# Designing a minibinder against a NIPSNAP family protein

The site on this NIPSNAP family protein from Planctomycetota posed a mixed chemical problem: aromatic rings lay among charged side chains, so a binder had to cover greasy surface without stranding charges away from water. All structures and binding outcomes here were computed, and none was measured in an assay.

Target sequence: MKKMKRQIGLLCLTIMAGLWIVSETRVHADDHETKVSDQAEGPHYFEQRIYTTADGKLPNLHARFRNHTNYLFVKHGMQLIGYWTPTDKPNTLIYMLAYPSKEARAASWKAFMADPEWQKVWAESKEKAGGPIVTKVEEIFMTPTDYSPQR

Starting 91-residue minibinder: MEIDELADLLVELPKKQLKGARDVSKRFLRIVFRAALESLVENDEFNENNIFKIFLEENDKHGDVDPDIIMDIHDFFIGFYEKHLKPLQEQ

Here is the predicted structure of the unmutated complex.
């Protein structure tokens, strides 16, 4: 303990971290069982998400979503509503998810983030892309109007 | 100058080098990096899975950071540990 604290102090004086390395991580998460909450009653809780990617990396994001992320969303109780790209804005994916409730959303995202398969898919996608893919995230939470086709 | 000072330093690096971390609050970054550094000091060994569990727990409590962005921040911390802290532990 004393040795590590002193070495941290020396690091602050002499070296600033400027380099990142991507490492592939394998996680044994058997106690992270998926819990799916299925609610058929009442209006669903909706979320629009807007991802901005680094230049040239939208195709990497598309491939990850098409081949892996969509499956993992459904595995963890998220309903896929749709995926769009703006007609006049590059490097952007807009997508919408629905959940049985706000509480179900929280549980679904917690389980999704803890899933070793997500961690592996993320690492492989980042390595193939040569670095971070997503550079900005915007979220809007929504409840449907009574005239919405989806509720 | 110890864990708190290093955590304060680490807060600024992701915001400069990870565009996705620019909108993550400095308060959250300090919380998660401090907790990770405390784990390293208290356990006197590195466990990447344990560090990641800390990141997820703090995000659940304090963060609401996107899964892509939390993974990037965690990966940054692991890289920082491997480059700068691990060599000091191996002396």
């Amino acid at each position: 303990m004393k040795k590590m604290k002193r070495q941290i102090g020396l690091l602050c004086l002499t070296i600033m971290a400027g380099l990142w390395i991507v490492s592939e991580t394998r996680v044994h998460a058997d106690d992270h069982e998926t819990k799916v909450s299925d609610q058929a009653e009442g209006p669903h809780y909706f979320e629009q998400r807007i991802y901005t990617t680094a230049d040239g990396k939208l195709p990497n994001l598309h491939a990850r979503f098409r081949n892996h992320t969509n499956y993992l969303f459904v595995k963890h109780g998220m309903q896929l509503i749709g995926y769009w790209t703006p007609t006049d804005k590059p490097n952007t994916l807009i997508y919408m998810l629905a959940y049985p409730s706000k509480e179900a959303r929280a549980a679904s995202w917690k389980a999704f983030m803890a899933d070793p398969e997500w961690q592996k898919v993320w690492a492989e996608s980042k390595e193939k892309a040569g670095g971070p893919i997503v550079t900005k995230v915007e979220e809007i939470f929504m409840t449907p109007t009574d005239y919405s086709p989806q509720r | 100058m110890e864990i708190d000072e290093l955590a304060d330093l680490l807060v600024e690096l992701p915001k400069k080098q990870l565009k996705g971390a620019r909108d993550v609050s400095k308060r959250f970054l300090r919380i998660v990096f401090r907790a990770a550094l405390e784990s390293l000091v208290e356990n006197d060994e590195f466990n990447e899975n344990n560090i990641f569990k800390i990141f997820l727990e703090e995000n659940d409590k304090h963060g609401d950071v996107d899964p892509d962005i939390i993974m990037d921040i965690h990966d940054f911390f692991i890289g920082f540990y491997e480059k700068h802290l691990k060599p000091l532990q191996e002396q």

Each round edited the best binder so far, called the parent, and was compared with it.

## Round 1

Changing L to Y at position 88 was predicted to weaken binding greatly. L88, in the binder's fourth helix, had rested against target Q7 and hydrogen-bonded to it through the backbone. The larger, more polar ring may have fitted poorly, but the variant had no reliable pose to inspect. The parent stayed.

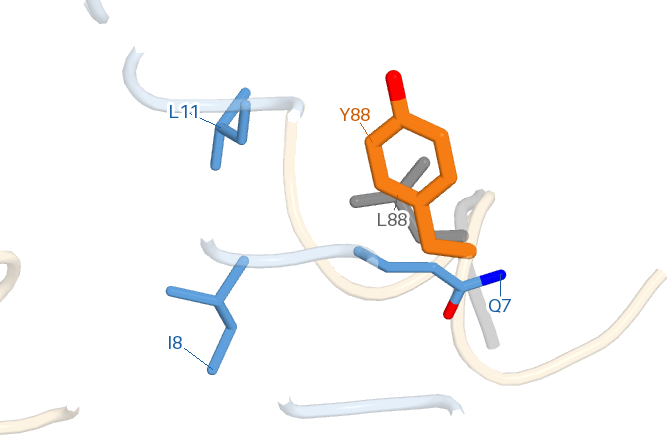
L to Y at position 88, overlaid on the parent's pose near Q7, I8 and L11, with the old side chain gray, the new one orange and target residues blue. In every panel, a dashed line is a polar contact in that particular model; the description keeps to bonds found in a majority of the models.

## Round 2

Together, E to D at position 2 and L to Q at position 88 were predicted to diminish binding sharply and were dropped. Binder E2, in a loop, had only grazed target K5. No dependable pose emerged. Both replacements of L88 had brought polar groups, hinting at a preference for leucine, though the second edit clouded that inference.

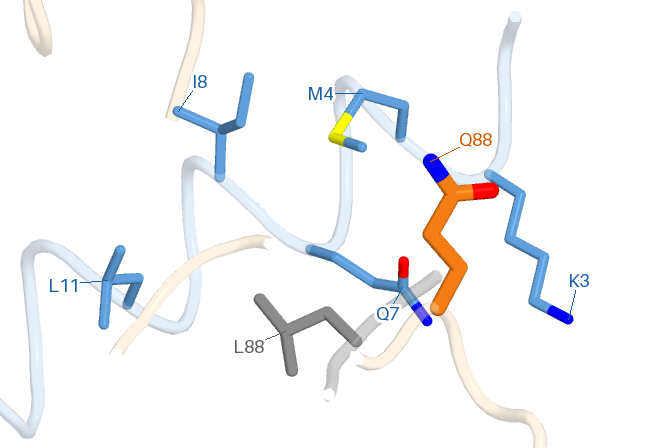
L to Q at position 88, overlaid on the parent's pose near target M4, Q7, I8 and L11.

## Round 3

This round combined L to Y at position 6, I to V at position 69 and D to N at position 75. Predicted binding weakened greatly, so the parent remained. Binder L6, in the first helix, had touched target I8 and C12. In the fourth helix, I69 had covered target V134 and V137, while D75 lay against W122 and paired with K126. Valine offered less surface and asparagine no charge, but the pose was uncertain and no edit could be singled out.

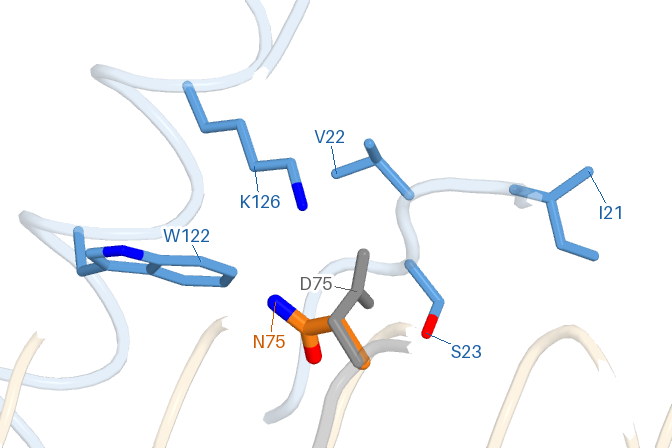
D to N at position 75, overlaid on the parent's pose near target W122 and K126.

## Round 4

A pair of edits, D to E at position 68 and D to E at position 72, was predicted to diminish binding severely and was discarded. These fourth-helix aspartates had formed salt bridges with target R64 and K126, respectively, while nestling against W118 and W122. The variant could not be placed reliably. Since charge was preserved, the extra reach of one or both glutamates may have been the problem.

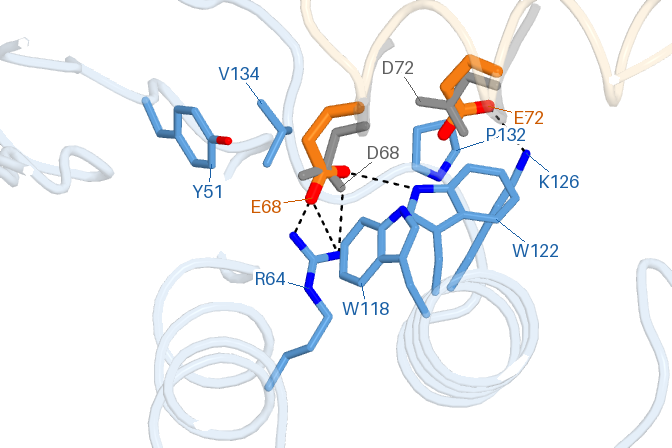
D to E at positions 68 and 72, with target R64, W118, W122 and K126.

## Round 5

With D to Q at position 66 and D to E at position 68, binding was predicted to weaken greatly, and the parent stood. Binder D66, in the loop before the fourth helix, had paired with target R49 and hydrogen-bonded to Y51. Glutamine would have eased repulsion from target E139 but forfeited the salt bridge. No trustworthy pose resulted, and the longer acid at 68, shared with round 4, was also a suspect.

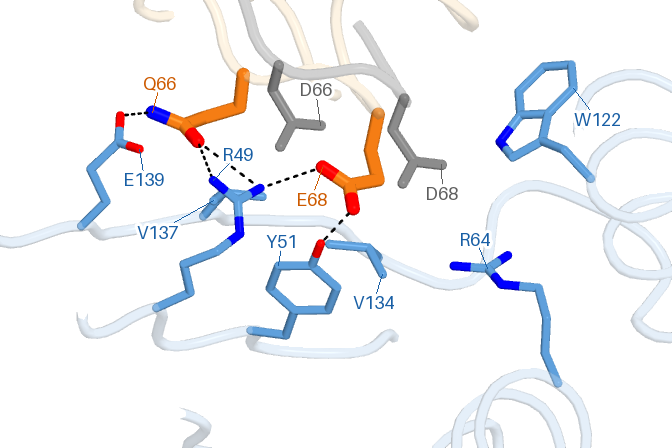
D to Q at position 66 and D to E at position 68, with target R49, Y51, R64 and E139.

## Round 6

The edit L to G at position 85 was predicted to diminish binding heavily and was not kept. Binder L85 had met target L11 from the fourth helix. Glycine removed that nonpolar side chain and tends to loosen helices, either of which might explain why the pose became uncertain.

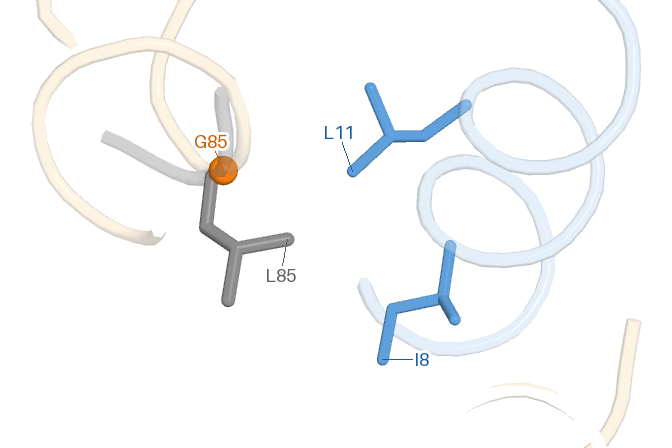
L to G at position 85, overlaid on the parent's pose near target I8 and L11.

## Round 7

Switching D to K at position 23 was predicted to weaken binding greatly, leaving the parent in place. This binder loop residue had merely brushed target K136. Repulsion between lysines was plausible, but so faint a contact hardly explained the loss of any reliable pose. The starting complex may simply have been fragile.

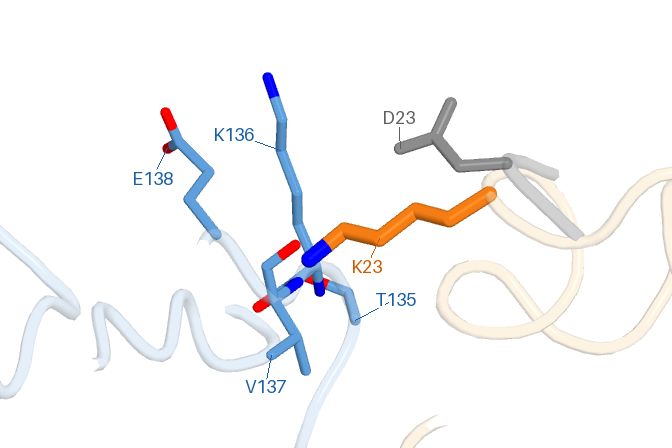
D to K at position 23, overlaid on the parent's pose near target T135 and K136.

## Round 8

The edits D to E at position 75 and F to V at position 80 brought a steep fall in predicted binding and were set aside. Both lay in the binder's fourth helix. The first lengthened an acid paired with target K126, and the second shrank a side chain resting on target L11. Either could have mattered, and no credible pose was available to distinguish them.

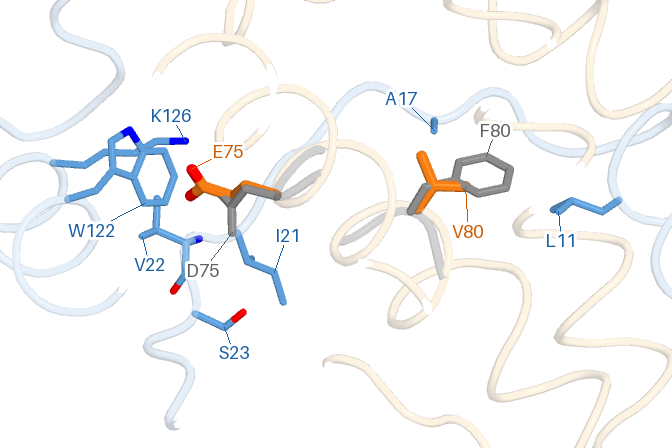
D to E at position 75 and F to V at position 80, overlaid on the parent's pose near target L11, W122 and K126.

## Round 9

Changing F to R at position 52 was predicted to strengthen binding. In the binder's third helix, phenylalanine had only leaned against target Q119. Arginine kept that contact and added a hydrogen bond, probably suiting the polar amide better. The pose shifted, and binder L56 lost touch with target A114. This variant became the parent.

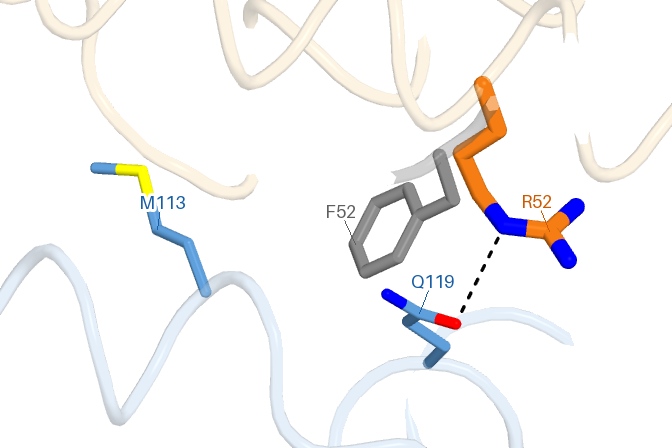
F to R at position 52, with target M113 and Q119.

## Round 10

Binding was predicted to strengthen with P to V at position 14 and I to V at position 54, and both were carried forward. Neither position, in the binder's first and third helices, touched the target consistently before or after. As the pose moved, binder L18 reached target P132, G20 lost its backbone hydrogen bond to target T135, and D68 left target W118. These contacts did not clearly explain the gain. Removing a helical proline might have helped indirectly, but that edit was not isolated.

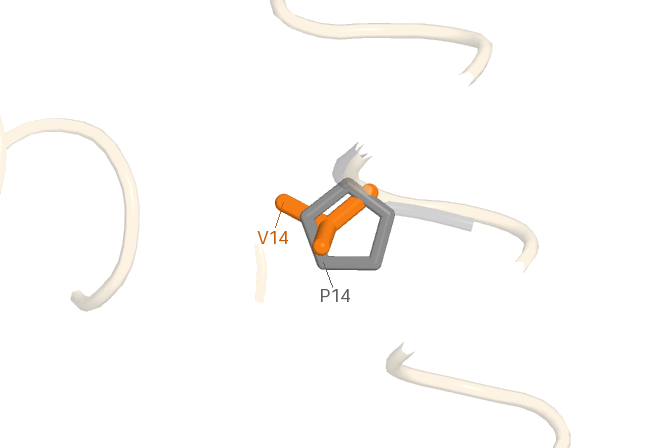
P to V at position 14, with no target residue near enough to draw.

## Round 11

Pairing G to N at position 20 with D to Q at position 60 was predicted to weaken binding. In a binder loop, N20 settled against target T135, which glycine had only skimmed, and hydrogen-bonded to the V134 backbone. In the third helix, Q60 still touched target K110 but lost the salt bridge. Binder K19 and I69 also lost contact with target T135 and V134, respectively. Together the losses apparently outweighed the new bond, and the parent stayed.

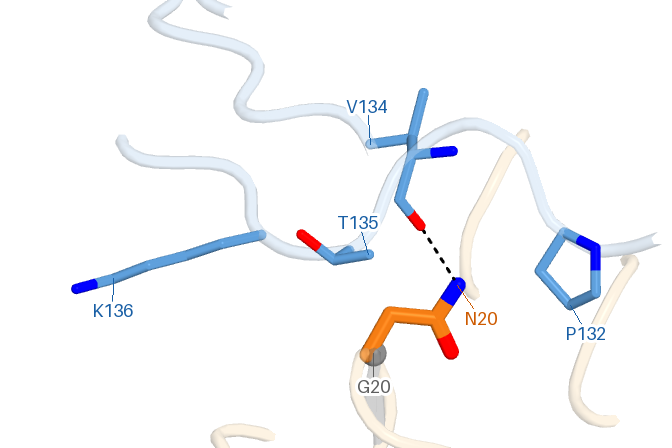
G to N at position 20 near target V134 and T135, with the old binder overlaid on the new pose.

## Round 12

The edit P to A at position 67 left predicted binding essentially unchanged. At the start of the binder's fourth helix, alanine met the same target residues as proline: W109, F112, M113 and W118. The pose shifted and binder D68 regained W118. This nonpolar patch seemed to accept either compact side chain, and the parent was retained.

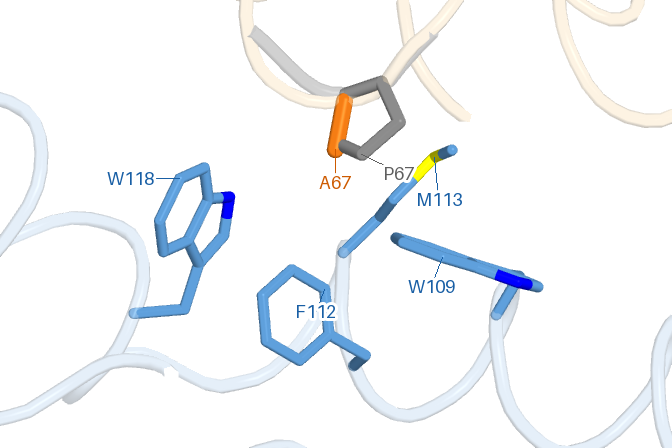
P to A at position 67 among target W109, F112, M113 and W118, with the old binder overlaid on the new pose.

## Round 13

Combining E to K at position 12, E to L at position 58 and P to A at position 67 was predicted to boost binding, giving a new parent. A67 kept proline's contacts, binder D68 again reached target W118, and binder I69 lost target V137. Positions 12 and 58, in the first and third helices, had no persistent target contact in either design. Since alanine alone had been neutral, the gain presumably needed one or both of these edits, perhaps through overall charge or helix stability.

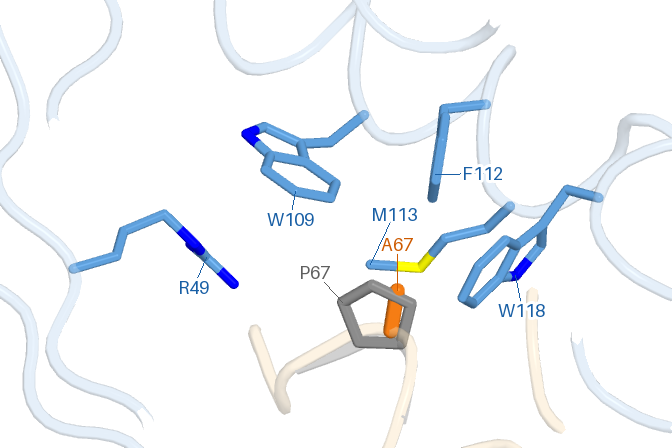
P to A at position 67, with target W109, F112, M113 and W118.

## Round 14

The edits N to I at position 59 and D to L at position 72 were predicted to diminish binding drastically and were not adopted. Binder N59, in the third helix, had scarcely reached target M113. D72 had lain against target W122 and P132 while pairing with K126. Leucine could not supply that salt bridge, a likely cost, though the edits were not separated and no reliable pose remained.

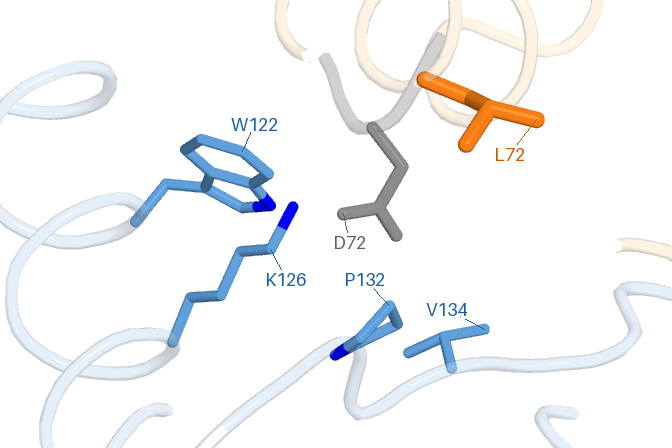
D to L at position 72, overlaid on the parent's pose near target W122, K126 and P132.

## Round 15

Reverting R to F at position 52 was predicted to weaken binding greatly. The ring still touched target Q119, but the hydrogen bond was gone. The pose shifted, with binder M71 gaining target W118 and binder D72 losing target P132. As in round 9, a hydrogen-bond donor appeared to suit this spot, and the parent kept its arginine.

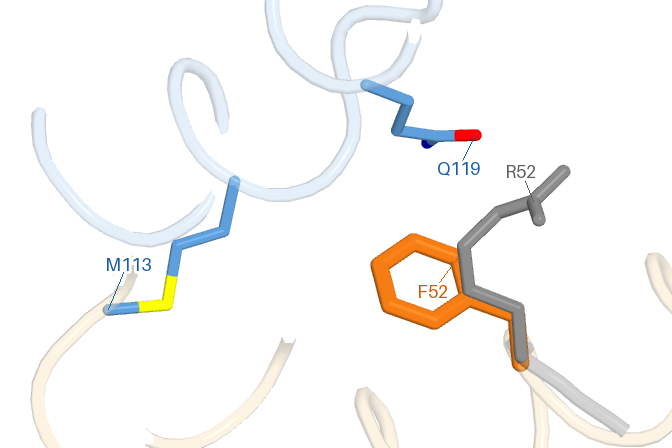
R to F at position 52 near target M113 and Q119, with the old binder overlaid on the new pose.

## The best design

The round 13 design, carrying the edits of rounds 9, 10 and 13, was best overall. It was predicted to bind far more strongly than the start, through a confidently modelled interface.

Final sequence: MEIDELADLLVKLVKKQLKGARDVSKRFLRIVFRAALESLVENDEFNENNIRKVFLELNDKHGDVDADIIMDIHDFFIGFYEKHLKPLQEQ

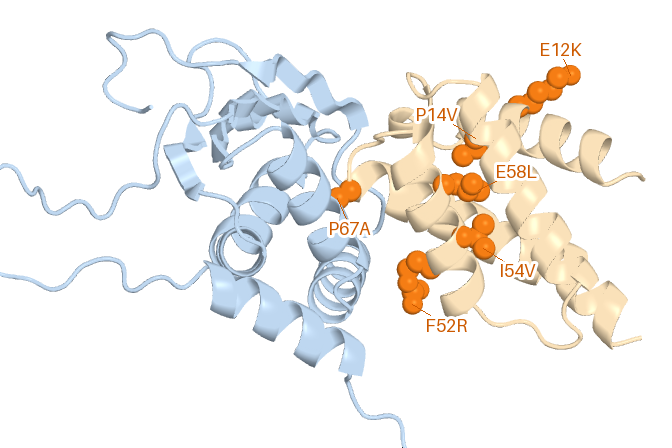
The final complex, with the target pale blue, the binder pale orange and side chains that differ from the start as orange spheres.

## What the predictions favor

The binder's third and fourth helices and their connecting loop carried most of the final interface. Early contacts with the target's N-terminal segment were absent from it, making them uncertain guides.

The clearest predicted preference was for arginine over phenylalanine at binder position 52, hydrogen-bonding to target Q119. A compact proline or alanine at 67 suited the target's W109, F112, M113 and W118 patch. Nonpolar binder residues L18, L56, I69 and M71 covered target P132, M113, V134 and W122, respectively.

Around them, binder aspartates met the target's positive charges: D60 with K110, D64 with R105, D66 with R49, D68 with R64, and D72 and D75 with K126. Every variant that lengthened or neutralized any of these acids was predicted to bind more weakly, although each carried more than one edit and D64 was never varied. The predictions therefore favored keeping these acids short and charged, and avoiding swaps to glutamate, amides or leucine.